Biochemist: The target is the T9SS type A sorting domain-containing protein from Chitinophaga pinensis.

Target sequence: MGKDAHTMGKNILLYPNPAQSSIRFQFSAQQARMSIFDAVGRQVVPASVIYAGQAIDISQLPTGVYLIQLDINGKKTVKHLLKTAE

Starting antibody Fv, each chain numbered sequentially: VH: QVQLQESGPGLVKPSETLSLTCTVSGGSISDSLYLWGWIRQPPGKGLEWIGSIHVSGVTVYNPSLKSRVTISVDTSKNQFSLKMNSMTAADTAVYYCARIGLGDYDSSGYYLGNAFLYWGQGTLVTVSS VL: QSALTQPPSVSGAPGQRVAISCTGSSANIGPDTDVHWYQQLPRTAPKLLIYGNSRRASGVPDRFSGSQSGTSASLVITGLQPEDEADYFCQSVDTRKLMTVFGTGTKVTVL

This is the structural model for those sequences.
Amino acid sequence: MGKDAHTMGKNILLYPNPAQSSIRFQFSAQQARMSIFDAVGRQVVPASVIYAGQAIDISQLPTGVYLIQLDINGKKTVKHLLKTAE
Amino acid sequence: QVQLQESGPGLVKPSETLSLTCTVSGGSISDSLYLWGWIRQPPGKGLEWIGSIHVSGVTVYNPSLKSRVTISVDTSKNQFSLKMNSMTAADTAVYYCARIGLGDYDSSGYYLGNAFLYWGQGTLVTVSS
Amino acid sequence: QSALTQPPSVSGAPGQRVAISCTGSSANIGPDTDVHWYQQLPRTAPKLLIYGNSRRASGVPDRFSGSQSGTSASLVITGLQPEDEADYFCQSVDTRKLMTVFGTGTKVTVL
Repeated sequence: MGKDAHTMGKNILLYPNPAQSSIRFQFSAQQARMSIFDAVGRQVVPASVIYAGQAIDISQLPTGVYLIQLDINGKKTVKHLLKTAE
Repeated sequence: QVQLQESGPGLVKPSETLSLTCTVSGGSISDSLYLWGWIRQPPGKGLEWIGSIHVSGVTVYNPSLKSRVTISVDTSKNQFSLKMNSMTAADTAVYYCARIGLGDYDSSGYYLGNAFLYWGQGTLVTVSS
Repeated sequence: QSALTQPPSVSGAPGQRVAISCTGSSANIGPDTDVHWYQQLPRTAPKLLIYGNSRRASGVPDRFSGSQSGTSASLVITGLQPEDEADYFCQSVDTRKLMTVFGTGTKVTVL
């Protein structure tokens, strides 16, 4: 039975959202390559390896909407993040 | 190969709403690695970015136009659209749609982000009474 | 209106070198932003020429080169050819206003 395309993305959770100072991802793989972009497509956090459940510091990002790309074994997914002030 | 084509009226009366559609072929509007944008160019003048949309619904607009612009996506038709209210003669321009890099890298691993790689051919919109 | 400043026109004879400046501010040209360049032939859409300050798009001849320093960028055309006669635009993002910005445009004339 092949992978079900409509459940892609559903297995990746970004929390909290909205977020103030940190976020986490839940996914079934051990690691992912993460990049963060602003809403005009500028990379604001360079690509780096993250692990499921890892706390990711976003306190330096200005308030706004961001697009976060995860690359897991060549498969790329983008989640949006609302960064709020404390 | 991705191709973009603008469609809509070539003539709009002052104070009315412009409505344009960009049809994407050879690729999917649902591809989360791109932004989709509208740009305009008054005759003989420069380029002005109007706004961009991501398939997630995240939108961003030029602050000088934000109060009268709405960009939307229709994934079932593989299209995205522009509505611009309260048109005036100053809005006469060629309107382009474009695909903008988001998580896009070249074959050497260098980032193509926020570059406008594919453009529609443009459509002239004249605002005239 | 945020725009990057370019000279309105430059000209050169075939085989000569021309340079096009693109002047911005710390909000739109600097270490946190890239500058891209577009060529627009008469009655056509712009075409990506240079991205990431200095990388040539596919099919662009090596006589086109780009650079960025401080709050400015430059496009240089060496060995100028008649087919290089076009309008050229730089582009970046403004990180404070969160918007894409284009340069004012430069017409290159081949004498």

The structures here are computed, so every effect on binding is a prediction rather than a measurement.

What does V to R at light position 93 do?

Structural biologist: In CDR-L3, V93 rests against target V40. With arginine, predicted binding is far weaker, and no reliable pose emerges. A long, charged side chain probably suits this hydrophobic contact poorly.

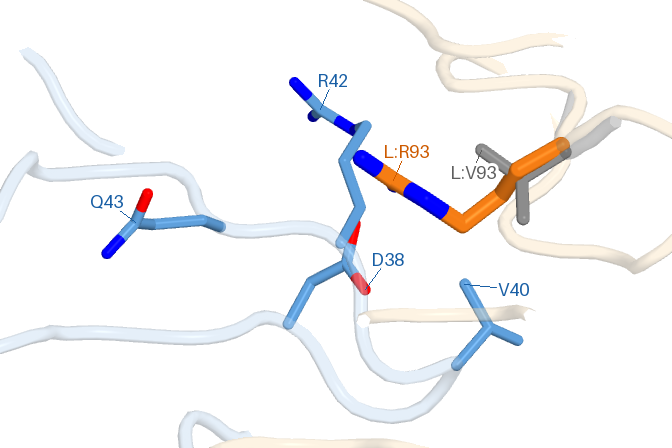
V to R at light position 93 near target D38, V40 and R42, with the old side chain gray, the new one orange and target residues blue. Only one of the repeated predictions is pictured each time, with dashes for its possible hydrogen bonds; the description keeps to bonds found in a majority of the models.

Biochemist: And M to L at light position 99?

Structural biologist: M99 only grazes target V40. Predicted affinity falls sharply, and the antibody cannot be placed with confidence. So faint a contact doesn't explain that; methionine may help shape CDR-L3.

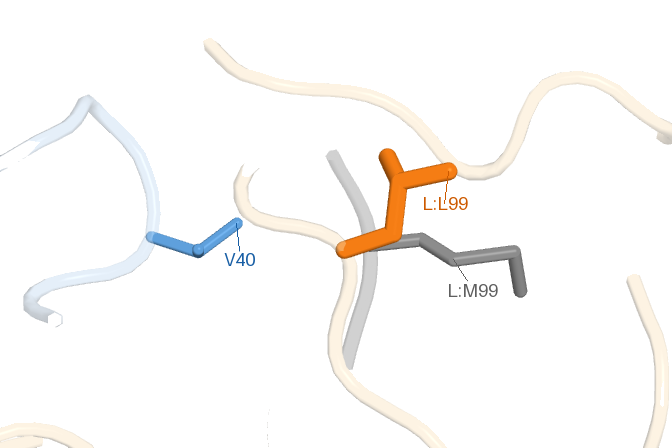
M to L at light position 99, beside target V40.

Biochemist: What about V to T at heavy position 60 with L to Y at heavy position 102?

Structural biologist: V60 in CDR-H2 contacts target A39 and V40, while L102 in CDR-H3 contacts target F37 and L67. The pair is strongly disfavored by the calculation, leaving no dependable pose. Both mutations bring hydroxyls to nonpolar surfaces and tyrosine adds bulk, so either could be responsible.

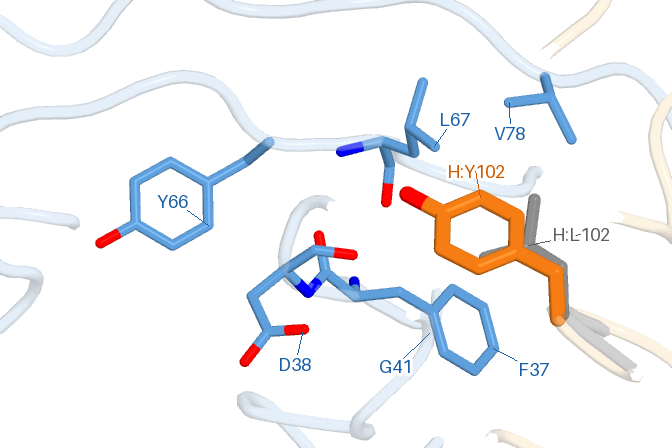
L to Y at heavy position 102, with target F37, G41 and L67.

Biochemist: Suppose we combine Y to L at heavy position 105 and V to H at light position 93.

Structural biologist: Heavy Y105 brushes target S35, Q43 and Q69; light V93 meets target V40. The modelled interface deteriorates badly, and the pose is uncertain. As with arginine, position 93 may resist a larger, more polar residue, but the heavy mutation could also contribute.

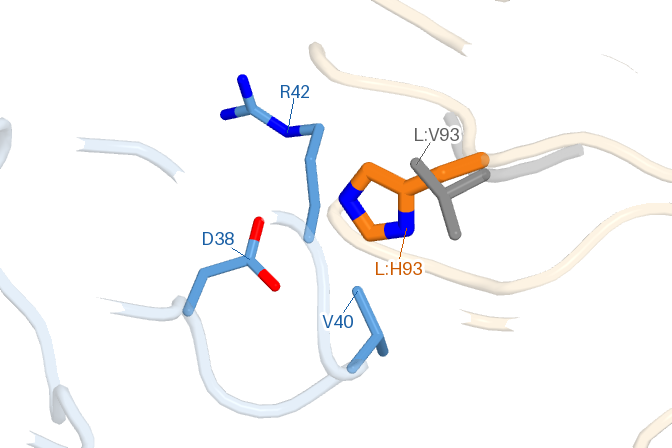
V to H at light position 93, with target D38, V40 and R42.

Biochemist: How does S to I at heavy position 56 fare?

Structural biologist: This CDR-H2 serine makes only glancing contact with target L67 and H80. The modelled interaction gets stronger, and the variant becomes the template. Isoleucine lies against target L67, V78, K79 and H80, probably covering strand surface that serine leaves exposed. Meanwhile, heavy L102 gains contact with target G41, and heavy Y111 switches its hydrogen bond from the G41 backbone to target S35.

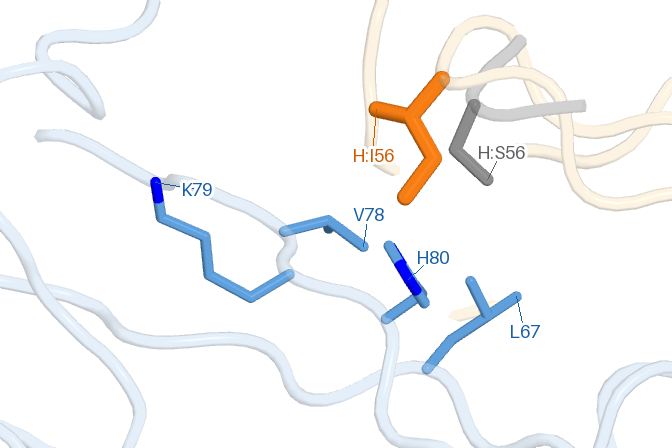
S to I at heavy position 56, with target L67, V78, K79 and H80.

Biochemist: What happens with Y to L at heavy position 111?

Structural biologist: Besides bonding to target S35, this CDR-H3 tyrosine touches target F37 and Q43. Predicted affinity rises, so leucine joins the template. Only the Q43 contact remains, which doesn't explain the gain, though the hydrogen bond appears dispensable.

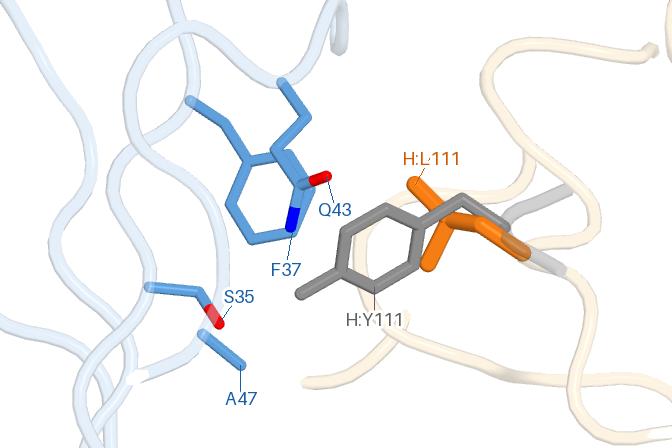
Y to L at heavy position 111, with target S35, F37 and Q43.

Biochemist: And L to W at heavy position 102?

Structural biologist: L102 sits against target F37, G41 and L67. Predicted binding is much weaker. Tryptophan hydrogen-bonds to the backbone of target D38 and meets A39, V65, Y66 and L67, but the pose shifts. Heavy L35 and W49 lose target V40, and heavy S32 loses target V78. The ring seems too large for leucine's place.

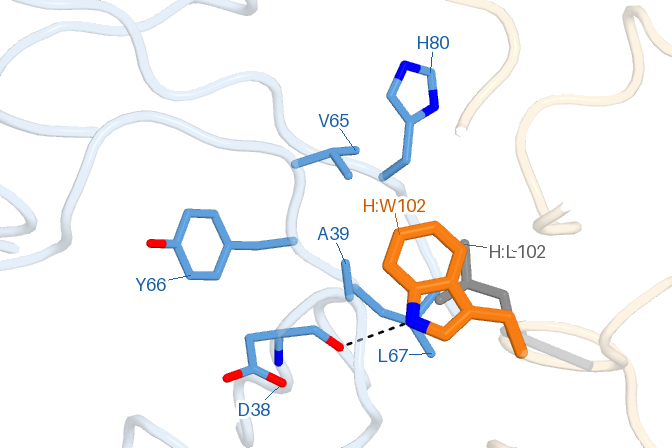
L to W at heavy position 102, with target D38, A39, V65, Y66 and L67.

Biochemist: Take L to I at heavy position 33 together with D to I at heavy position 104.

Structural biologist: L33 in CDR-H1 leans on target K76; D104 has no consistent target contact. The modelled interface improves, and both mutations enter the template. I33 keeps K76, while I104 still has no steady partner. Heavy S32 gains a hydrogen bond to the K76 backbone, and heavy L111 reaches target F37. The loops may settle better, but neither mutation can be credited alone.

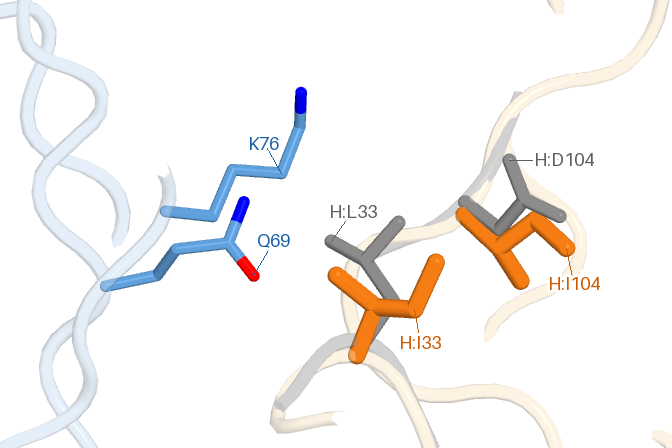
L to I at heavy position 33 and D to I at heavy position 104, with target Q69 and K76.

Biochemist: What of V to I at heavy position 58 plus L to E at light position 98?

Structural biologist: Heavy V58 touches target V65 and L67, and light L98 touches target D38 and V40. Predicted affinity is about the same, so the template stays. I58 adds target H80. E98 keeps V40 and hydrogen-bonds to the backbone of target A39, but brings negative charge near D38. Heavy I56 loses L67, and light V93 loses target R42. Gains and costs may cancel.

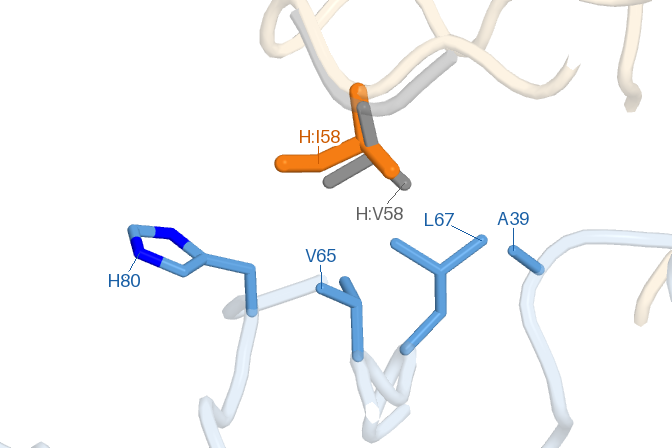
V to I at heavy position 58, with target V65, L67 and H80.

Biochemist: How about G to L at heavy position 103?

Structural biologist: This CDR-H3 glycine just skims target F37 and Q69. The modelled interaction gets much weaker. Leucine makes fuller contact with both, but heavy S32 loses its bond to target K76, heavy I33 loses K76 too, and heavy N114 leaves target G41. Adding a side chain may disturb how the loops sit.

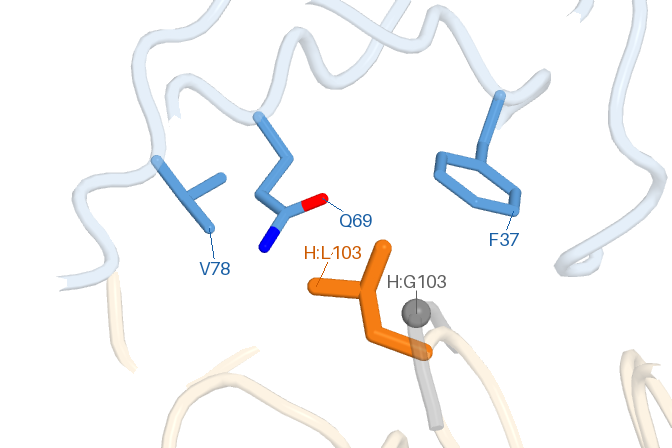
G to L at heavy position 103, with target F37 and Q69.

Biochemist: And H to Y at heavy position 54 alongside T to W at light position 33?

Structural biologist: Heavy H54 lies against target L67 and V78, while light T33 grazes target R42. The modelled interface deteriorates markedly. Y54 keeps its contacts and hydrogen-bonds to the V78 backbone; W33 still hardly reaches R42. Despite gains elsewhere, heavy S32 loses target K76 and V78, and heavy I56 loses L67. Extra bulk may displace neighbors, though which ring matters is unclear.

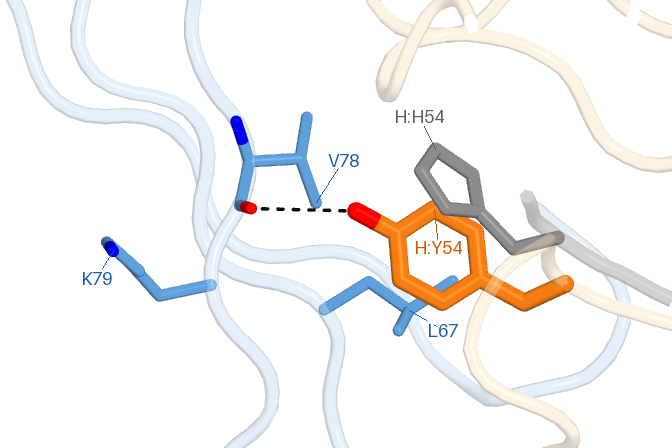
H to Y at heavy position 54, with target L67, V78 and K79.

Biochemist: What if L to W at heavy position 102 comes with N to S at heavy position 114?

Structural biologist: Both original residues contact target G41, and L102 also meets F37 and L67. Predicted affinity falls steeply. S114 retains G41, but W102 again bonds to the backbone of target D38 in a shifted pose, and heavy S32 and I56 lose target V78. Since tryptophan alone behaves similarly, it is the likely cause.

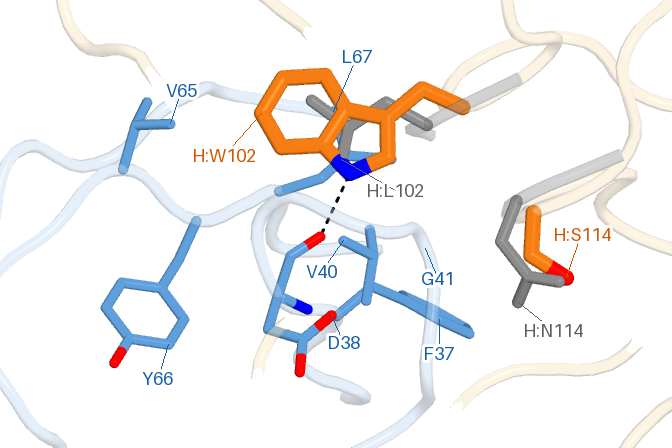
L to W at heavy position 102 and N to S at heavy position 114, with target F37, D38, G41 and L67.

Biochemist: Consider H to L at heavy position 54 with V to I at heavy position 58.

Structural biologist: Both start against target L67, with H54 also on V78 and V58 on V65. Predicted binding is weaker. Those contacts persist, and I58 adds target H80. Heavy S32 trades its backbone partner from target K76 to V78, heavy I56 loses L67, and heavy L111 loses target F37. I58 also appears in the neutral pair, so losing histidine is the likelier cost, though that isn't isolated.

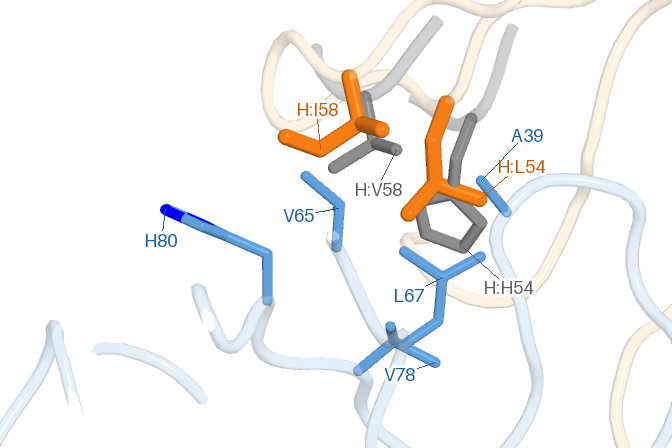
H to L at heavy position 54 and V to I at heavy position 58, with target V65, L67, V78 and H80.

Biochemist: What does G to D at heavy position 103 do?

Structural biologist: G103 lightly touches target F37 and Q69. Aspartate is heavily disfavored by the calculation, and no trustworthy pose results. Charge beside F37 may hurt, but leucine's result suggests a broader problem with side chains here.

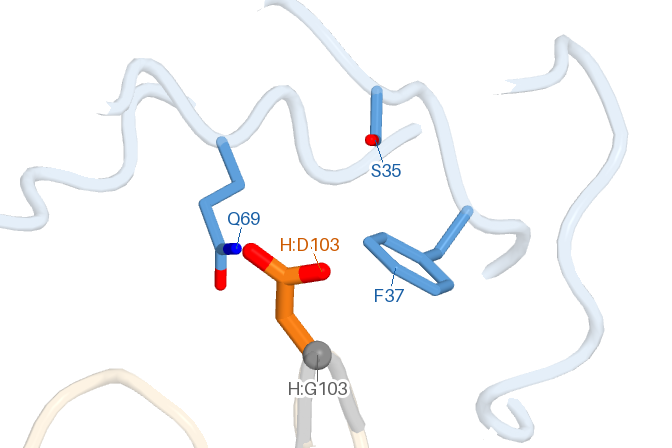
G to D at heavy position 103, with target S35, F37 and Q69.

Biochemist: And G to P at heavy position 103?

Structural biologist: Again the glycine only brushes target F37 and Q69. With proline, the modelled interaction gets far weaker, although the ring contacts F37. Given such different replacements, the loop probably needs glycine's small size or backbone freedom.

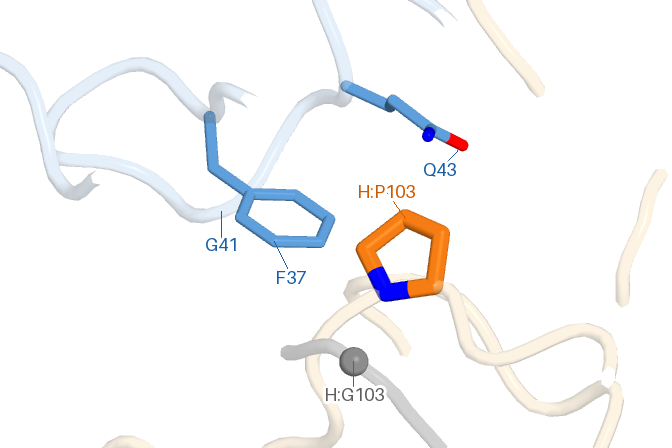
G to P at heavy position 103, with target F37, G41 and Q43.

Biochemist: Which design comes out best overall?

Structural biologist: The template carrying heavy I33, I56, I104 and L111. Its predicted binding is far stronger than the starting design's, and its modelled interface is confident.

Final sequence: VH: QVQLQESGPGLVKPSETLSLTCTVSGGSISDSIYLWGWIRQPPGKGLEWIGSIHVIGVTVYNPSLKSRVTISVDTSKNQFSLKMNSMTAADTAVYYCARIGLGIYDSSGYLLGNAFLYWGQGTLVTVSS VL: QSALTQPPSVSGAPGQRVAISCTGSSANIGPDTDVHWYQQLPRTAPKLLIYGNSRRASGVPDRFSGSQSGTSASLVITGLQPEDEADYFCQSVDTRKLMTVFGTGTKVTVL

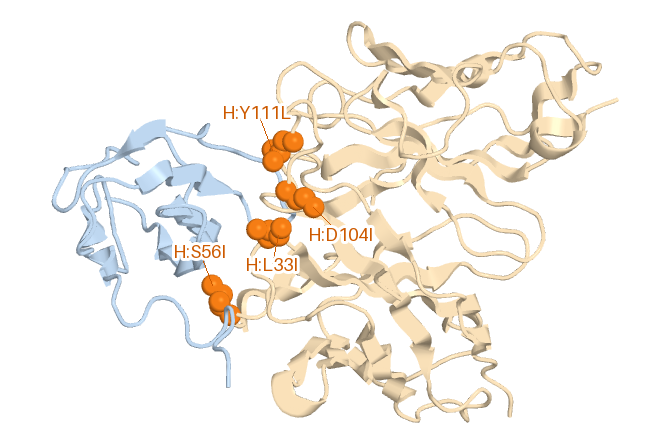
The final complex, with the target pale blue, the antibody pale orange and side chains that differ from the start as orange spheres.

Biochemist: So what does this target want from a binder?

Structural biologist: The predictions favor mostly medium-sized hydrophobic side chains over neighboring patches. On the target's strands, heavy H54, I56 and V58 cover the surface around L67, V78 and V65, with isoleucine preferred to serine at 56. Heavy S32 and I33 hold target K76, the serine through a hydrogen bond to its backbone. Heavy L102 and L111 meet target F37. In the target's loop, V40 is surrounded by nonpolar heavy L35, W49 and V60 and light V93 and L98, while heavy N114 meets target G41 and light T95 meets target R42.

The calculations favor keeping glycine at heavy 103, methionine at light 99 and, less certainly, histidine at heavy 54. They argue against large aromatics at heavy 102, larger polar residues at light 93, and new contacts that come at the expense of those around target V40, K76 and V78.